# Substitutions in a nanobody against a Methanobrevibacter transcriptional regulator

The starting design is a 115-residue nanobody modelled against strands, loops and helices of a transcriptional regulator from Methanobrevibacter, possibly a single domain of that protein. All structures and binding changes here are computed predictions, not laboratory measurements.

Target: MNISSYRVKVMKTLKDEVKIPTVIVKDCDIVPNHISKVLSELKEVGAVECLNEEAKGRLYGLTDLGDEIVDNLAE

Starting design: QVQLVESGGALVQPGGSLRLSCAASGFMLRFFISRWYRQAPGKEREWVAGMMSNPSKISYEDSVKGRFTISRDDARNTVYLQMNSLKPEDTAVYYCNVGSDGEYWGQGTQVTVSS

Modelled complex:
């Protein structure tokens, strides 16, 4: 599975819930060493944000833009 | 000019409650993620709570879950931290923090929980 499909899976799993990277990896069944890059790319384009910057166990959630992207993918 | 001003810190007894406020000027809080941090003397700053621009997307540090509540009043451009069942371990300077990269900080407000 390539990185672009990982971005879609990660956004979908964050639709209604904030998660830490280890939970995202488990829920999306993606290769663990890709999660940091995927989250960084999603943050760069404004689709996710980190709720607890500079804290242990970083929590990520979809922004309003991220919610809109997922809604347009769903159907 | 962007400014965040915390208030509401006080000396309280264990089991007490406080509500902290962080009033913003120069921008609208409702478009940004808001966070509360705290720092006790001699310790690293630690995250306490966060709320995304969508106020239904909230999370808390484990030790405060069920005791603290973050909320936002868009008309007053203010984010709050309601702190209940306070413990001595909650003693710290509390800071609000706003922005995608956490770029805006207030000056802090002191909370002391002591008998």
């Amino acid at each position: 599975m390539n990185i672009s499909s990982y971005r879609v899976k990660v956004m979908k799993t964050l639709k209604d819930e904030v998660k830490i990277p280890t939970v995202i990896v488990k829920d999306c069944d993606i290769v663990p060493n890709h999660i940091s890059k995927v989250l960084s790319e999603l943050k760069e384009v404004g689709a996710v944000e980190c709720l607890n910057e500079e804290a242990k166990g970083r929590l990520y959630g979809l922004t309003d833009l991220g919610d809109e992207i997922v809604d347009n993918l769903a159907e | 000019q962007v400014q965040l001003v915390e208030s509401g810190g006080a000396l309280v007894q264990p089991g007490g409650s406080l509500r902290l406020s962080c009033a913003a000027s120069g921008f609208m809080l409702r478009f940004f993620i808001s966070r509360w941090y705290r720092q006790a003397p001699g310790k690293e700053r630690e995250w306490v709570a966060g709320m995304m621009s969508n106020p239904s997307k909230i999370s808390y540090e484990d030790s405060v879950k069920g005791r603290f509540t973050i909320s936002r009043d868009d008309a007053r451009n203010t984010v709050y931290l309601q702190m209940n069942s306070l413990k001595p371990e909650d003693t710290a300077v509390y800071y609000c923090n706003v922005g995608s990269d956490g770029e805006y900080w207030g000056q802090g407000t002191q909370v002391t929980v002591s008998s």

Numbering is sequential along each chain, not by an antibody scheme. Target Leu51 lies at the centre of the site, against the binder's Ile33 and Arg35 (CDR1), Trp47 (framework) and Met52 (CDR2). Also in CDR2, Ser53 hydrogen-bonds to target Asp64, and Lys57 forms a salt bridge with target Asp67. All substitutions are in the binder.

## 1. Gly50Asp and Ile58Val

Both CDR2 residues only graze target Leu51. With the starting design as the baseline, the pair sharply lowers predicted affinity. The variant has no reliable pose. A charge beside the target's leucine may be costly, but neither substitution is tested alone.

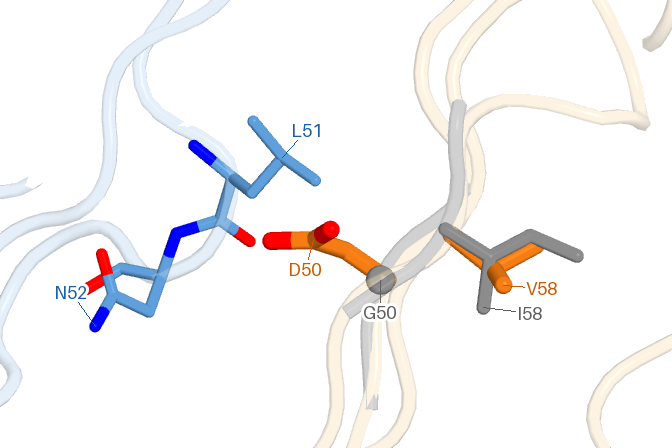
Gly50Asp and Ile58Val on the earlier design's pose near target Leu51 and Asn52, with old side chains gray, new ones orange and target residues blue. Each close-up shows one of several predicted models, with close polar atoms joined by dashes; some don't hold up in repeat predictions, and the text doesn't count them.

## 2. Ser59Gly

Ser59 in CDR2 lightly contacts target Val18, Leu51 and Leu59. Ser59Gly produces tighter predicted binding and is carried forward. Glycine keeps these light contacts, while Met52 stops packing against target Glu49 and Leu62. Removing a hydroxyl beside a hydrophobic patch may help.

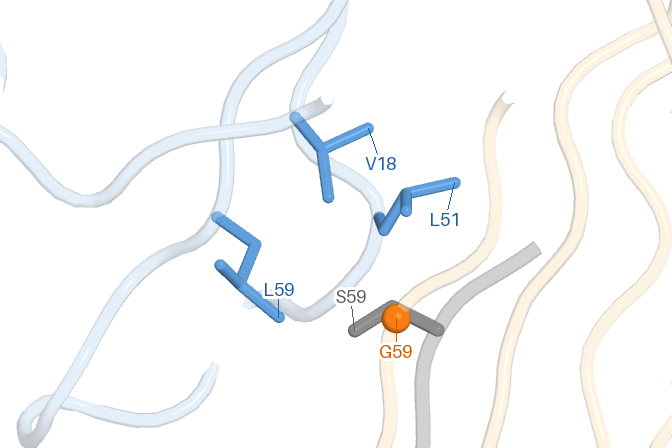
Ser59Gly with target Val18, Leu51 and Leu59.

## 3. Arg35Val

Arg35 hydrogen-bonds to the backbone of target Cys50 and Leu51. With Arg35Val, the binder's modelled hold loosens greatly. No dependable pose emerges, plausibly because valine's short, nonpolar side chain cannot supply those bonds.

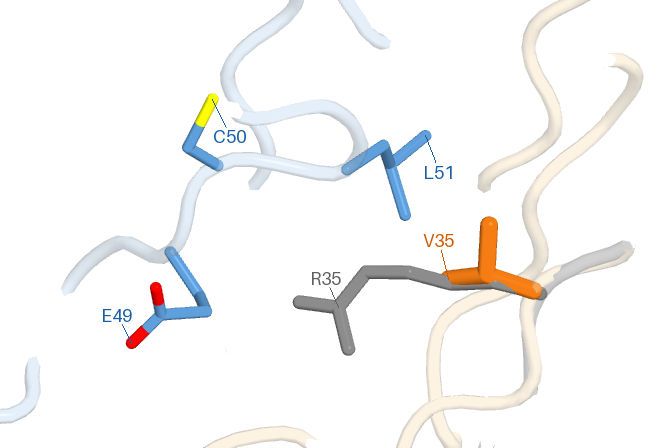
Arg35Val on the earlier design's pose, with target Glu49, Cys50 and Leu51.

## 4. Ser100His

Ser100 in CDR3 just brushes target Glu49. With Ser100His in place, the target is predicted to be engaged about as well as by the running best. Histidine makes the same marginal contact, apparently adding little, and serine stays.

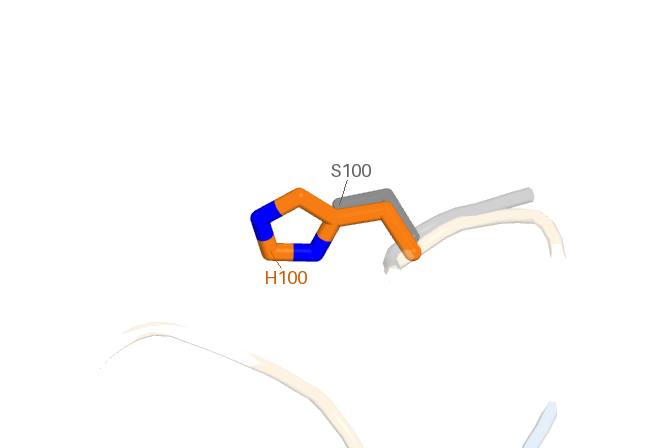
Ser100His in close-up.

## 5. Gly50Tyr

Gly50 sits just within reach of target Leu51. As a variant of the running best, Gly50Tyr is a far weaker predicted binder, and it cannot be placed with confidence. Both variants that add a side chain here fare badly, suggesting there is little room.

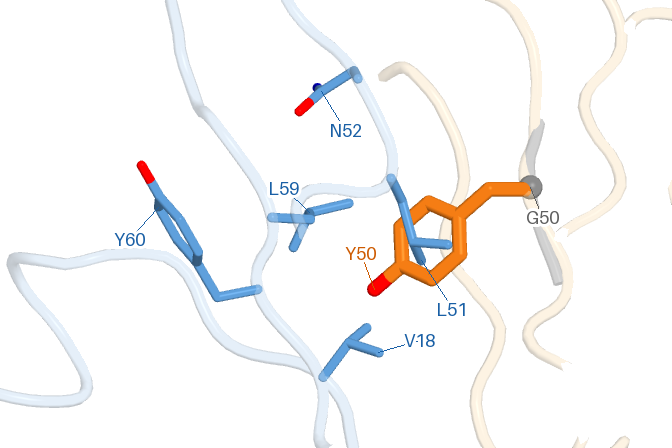
Gly50Tyr on the earlier design's pose, with target Val18, Leu51, Asn52, Leu59 and Tyr60.

## 6. Ile33Val

In the running best, Ile33 rests against target Glu49. After Ile33Val, the binder is expected to show roughly equal affinity, so isoleucine stays. Valine keeps the contact. Elsewhere, Tyr37 bonds to the backbone of target Glu53, and target Glu49 gains packing from Met52 and a hydrogen bond from Ser100, without evident benefit.

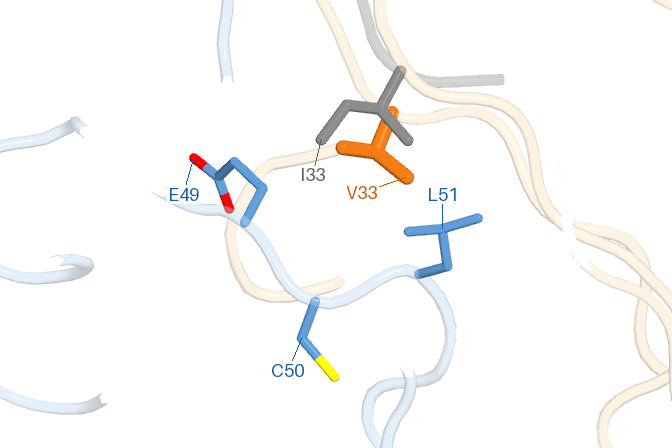
Ile33Val with target Glu49, Cys50 and Leu51.

## 7. Ile33Tyr and Ser53Asn

Ile33 lies against target Glu49, and Ser53 hydrogen-bonds to target Asp64. Relative to the running best, the pair lowers computed affinity. Both contacts persist and Met52 regains target Leu62, so the contacts do not explain the loss.

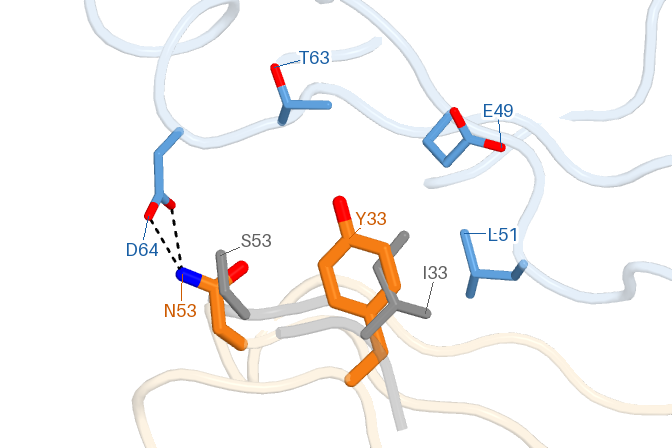
Ile33Tyr and Ser53Asn with target Glu49, Leu51, Thr63 and Asp64.

## 8. Arg35Met

Methionine replaces the arginine that bonds to the backbone of target Cys50 and Leu51. The result is much weaker predicted binding, with no reliable pose. Methionine is long and flexible but lacks side-chain hydrogen-bond donors, which suggests that reach alone is insufficient.

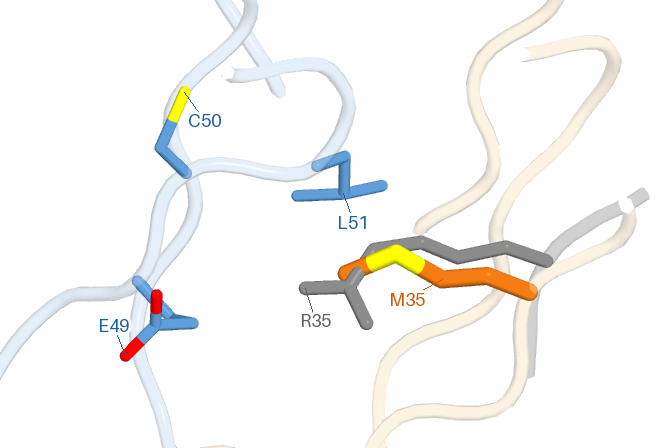
Arg35Met with target Glu49, Cys50 and Leu51.

## 9. Ile33Leu

Ile33, which packs against target Glu49, becomes its isomer. With Ile33Leu, the modelled hold on the target tightens, and this variant becomes the running best. Leucine contacts both target Glu49 and Leu51, while Met52 packs against that glutamate and Ser100 hydrogen-bonds to it. Those last two gains also accompany valine, so the likelier cause is leucine's more distant branch point reaching target Leu51.

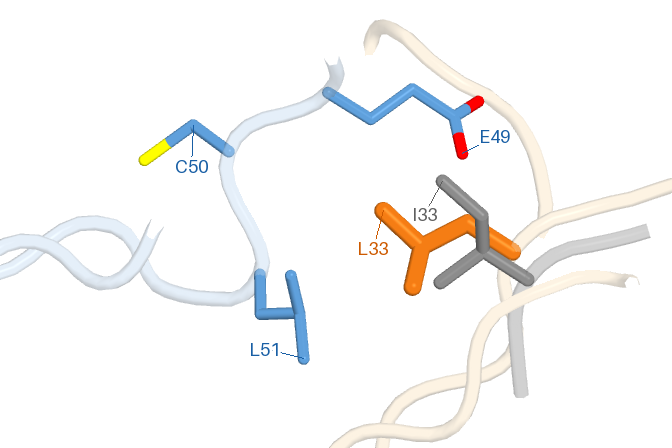
Ile33Leu with target Glu49, Cys50 and Leu51.

## 10. Arg35His and Asp101Leu

Arg35 now packs against target Leu51 besides making its backbone bonds, while Asp101 in CDR3 has no stable target contact. With both substitutions in place, predicted engagement is far worse than by the running best. No dependable pose is found. The other position 35 variants point to the missing arginine, although Asp101Leu may contribute.

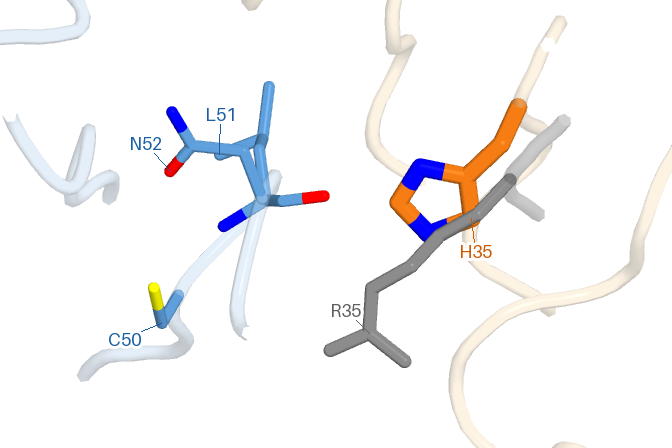
Arg35His with target Cys50, Leu51 and Asn52.

## 11. Ser53Arg and Lys57Arg

Ser53 bonds to target Asp64; Lys57 bonds to the backbone of target Lys15 and Leu62 and pairs with target Asp67. The double-arginine variant is a weaker predicted binder than the running best. Yet Arg53 packs and forms a salt bridge with target Asp64, and Arg57 keeps lysine's interactions while adding packing against target Leu62. The contacts leave the decline unexplained.

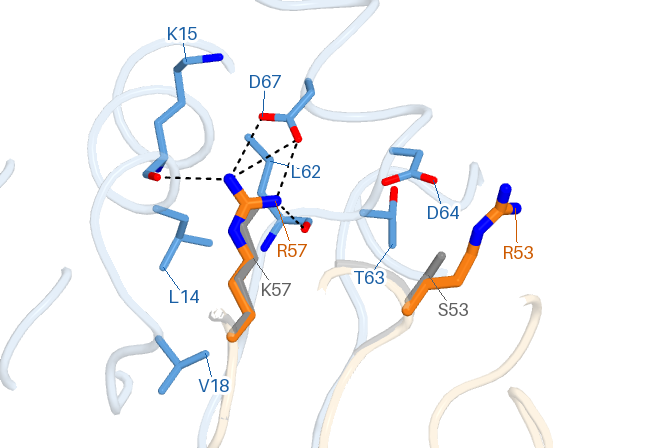
Ser53Arg and Lys57Arg with target residues including Lys15, Leu62, Asp64 and Asp67.

## 12. Phe31Ser

Phe31 in CDR1 makes no lasting contact with the target. After Phe31Ser, predicted affinity is about level with the running best, which is retained. Serine also lacks a stable contact, consistent with a position outside the interface. Ser100 loses its bond to target Glu49 at no apparent cost.

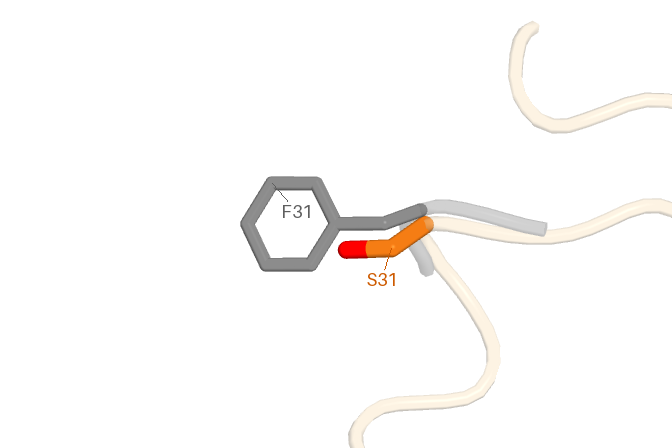
Phe31Ser in close-up.

## 13. Leu33Phe and Met52Val

Both original residues pack against target Glu49 and Leu51, and Met52 extends across target Gly61, Leu62 and Thr63. With the running best as the baseline, the pair greatly lowers predicted affinity. The pose is uncertain. Phenylalanine may crowd the site, or valine may be too short to span it; their effects cannot be separated.

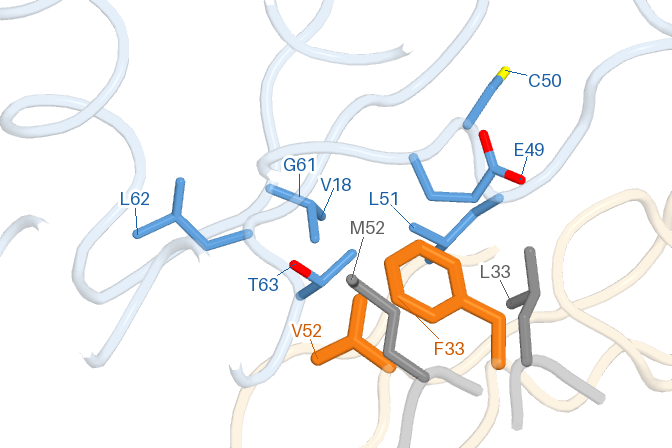
Leu33Phe and Met52Val with target residues including Glu49, Leu51, Gly61, Leu62 and Thr63.

## 14. Ser100Arg

Ser100 hydrogen-bonds to target Glu49 in the running best. Ser100Arg produces essentially unaltered binding in the prediction and is not kept. Arginine only skims target Glu49, forming no salt bridge, and Leu33 stops packing against that residue. The serine's bond again appears dispensable.

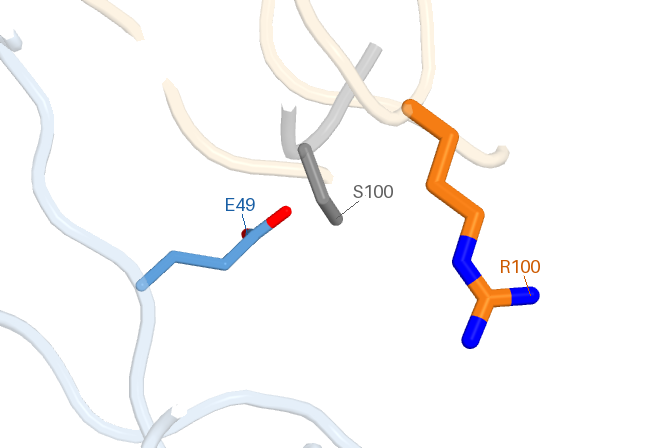
Ser100Arg with target Glu49.

## 15. Arg35Ser

Arg35 bonds to the backbone of target Cys50 and Leu51 and leans on the latter. With Arg35Ser, the computed hold loosens. Serine retains only faint contact with target Leu51, and Ser100 loses its bond to target Glu49. Though polar, serine is probably too short to bond to the target backbone. Why it costs less than valine or methionine is unclear.

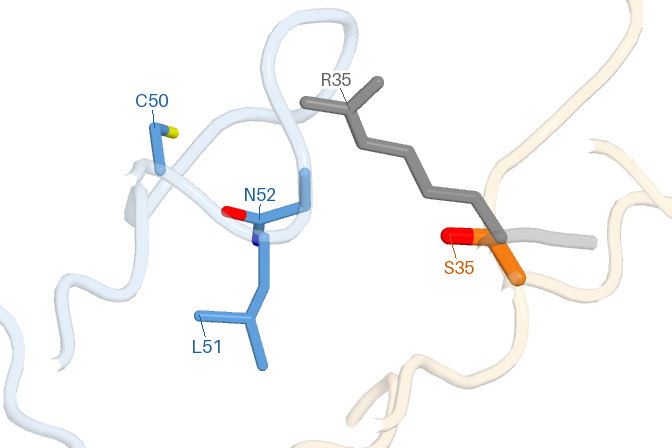
Arg35Ser with target Cys50, Leu51 and Asn52.

## 16. Ser53Arg and Ser100Thr

These serines hydrogen-bond to target Asp64 and Glu49, respectively. With both replaced, the target is predicted to be engaged less well than by the running best. Arg53 forms a salt bridge with target Asp64, while Thr100 scarcely reaches target Glu49. Arg35 loses its packing against target Leu51, Met52 its packing against target Glu49, and Lys57 its bond to target Lys15. Arginine at 53 may disturb its neighbours, but it is never tested alone.

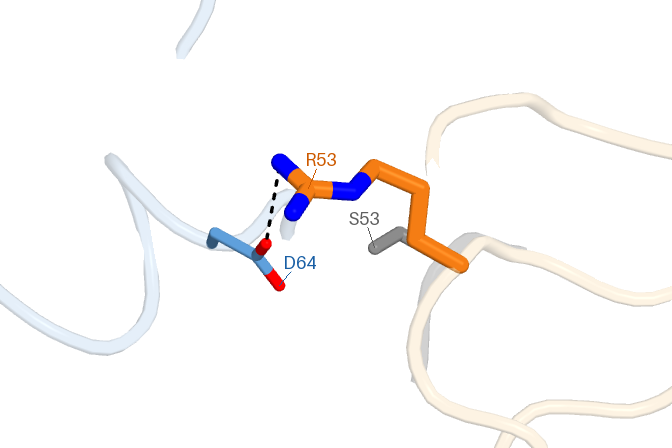
Ser53Arg with target Asp64.

## 17. Ser100Tyr

Tyrosine replaces the serine bonded to target Glu49. As a variant of the running best, Ser100Tyr is a weaker predicted binder. Tyrosine only grazes target Glu49, and Leu33 loses its packing there. Arginine causes the same changes without penalty, so the contacts offer no explanation; the rigid ring may be harder to accommodate.

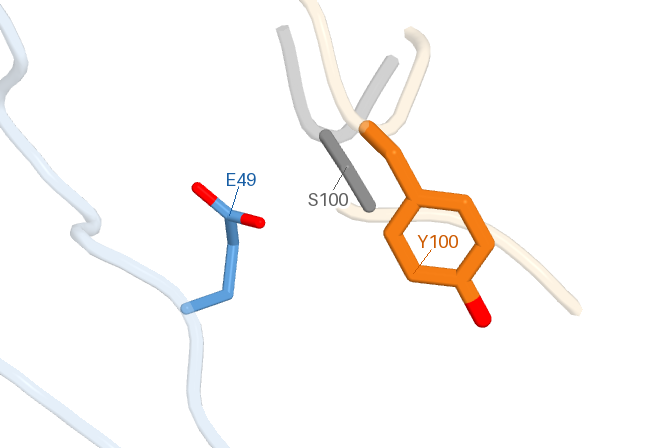
Ser100Tyr with target Glu49.

## 18. Ser53Glu and Ser100His

Ser53 bonds to target Asp64, and Ser100 to target Glu49. After these substitutions, the binder is expected to gain affinity over the running best, and both are kept. Glu53 packs against target Thr63 and Asp64 and bonds to the latter's backbone, despite their like charges. His100 lightly touches target Glu49 and Thr63, and the binder's Arg30 gains a salt bridge with target Asp64. Target Glu49 loses its packing with Met52 and now lies near the like-charged Asp101.

The backbone bond and salt bridge may outweigh the repulsion. Ser100His alone is neutral in an earlier background, which hints at a role for Ser53Glu without isolating it.

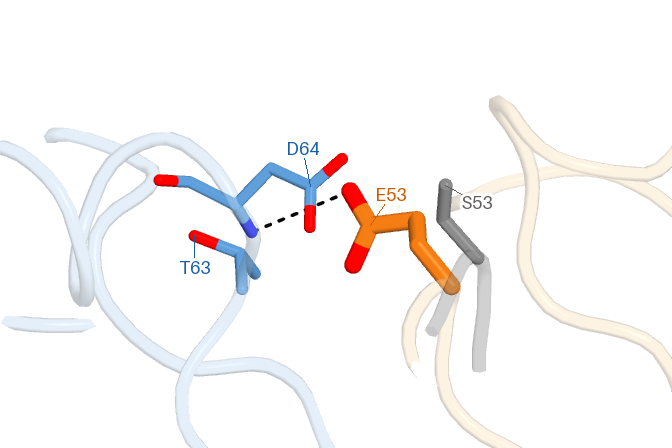
Ser53Glu with target Thr63 and Asp64.

## The resulting design and the target's preferences

The best design overall carries Ile33Leu, Ser53Glu, Ser59Gly and Ser100His. Its predicted binding is far better than that of the starting design, with moderate confidence in the modelled interface.

Final design: QVQLVESGGALVQPGGSLRLSCAASGFMLRFFLSRWYRQAPGKEREWVAGMMENPSKIGYEDSVKGRFTISRDDARNTVYLQMNSLKPEDTAVYYCNVGHDGEYWGQGTQVTVSS

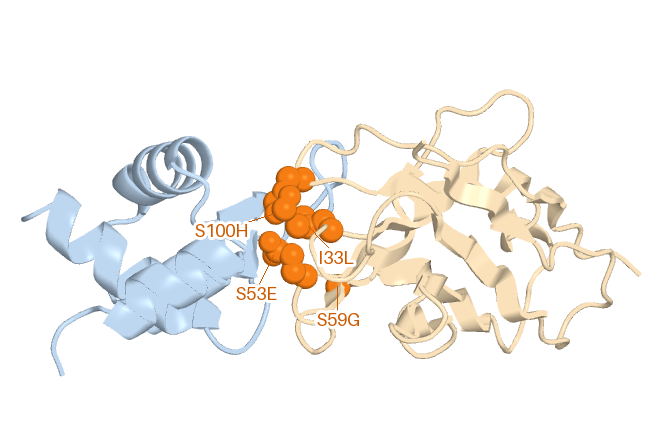
The whole final complex, with the target pale blue, the binder pale orange and side chains that differ from the start as orange spheres.

The predictions favor a binder built around target Leu51. Arg35 supplies a long hydrogen-bond donor for the target backbone, Leu33 adds aliphatic packing, and Met52 stretches across to target Thr63. Trp47, never varied, provides an aromatic surface and another backbone bond. Glycine is preferred at 50 and 59, beside the target's hydrophobic patch.

Near the target's acidic Asp64 and Asp67, the favored arrangement combines salt bridges from Arg30 and Lys57 with backbone bonds from Lys57 and Glu53, the latter tested only alongside His100. Position 31 tolerates serine, and position 100 accepts serine, histidine or arginine.

The predictions argue against replacing Arg35, enlarging Gly50 or placing tyrosine at 100. On the evidence of paired substitutions only, they also disfavor aromatics at 33, valine at 52 and arginine at 53, even though that arginine forms a salt bridge.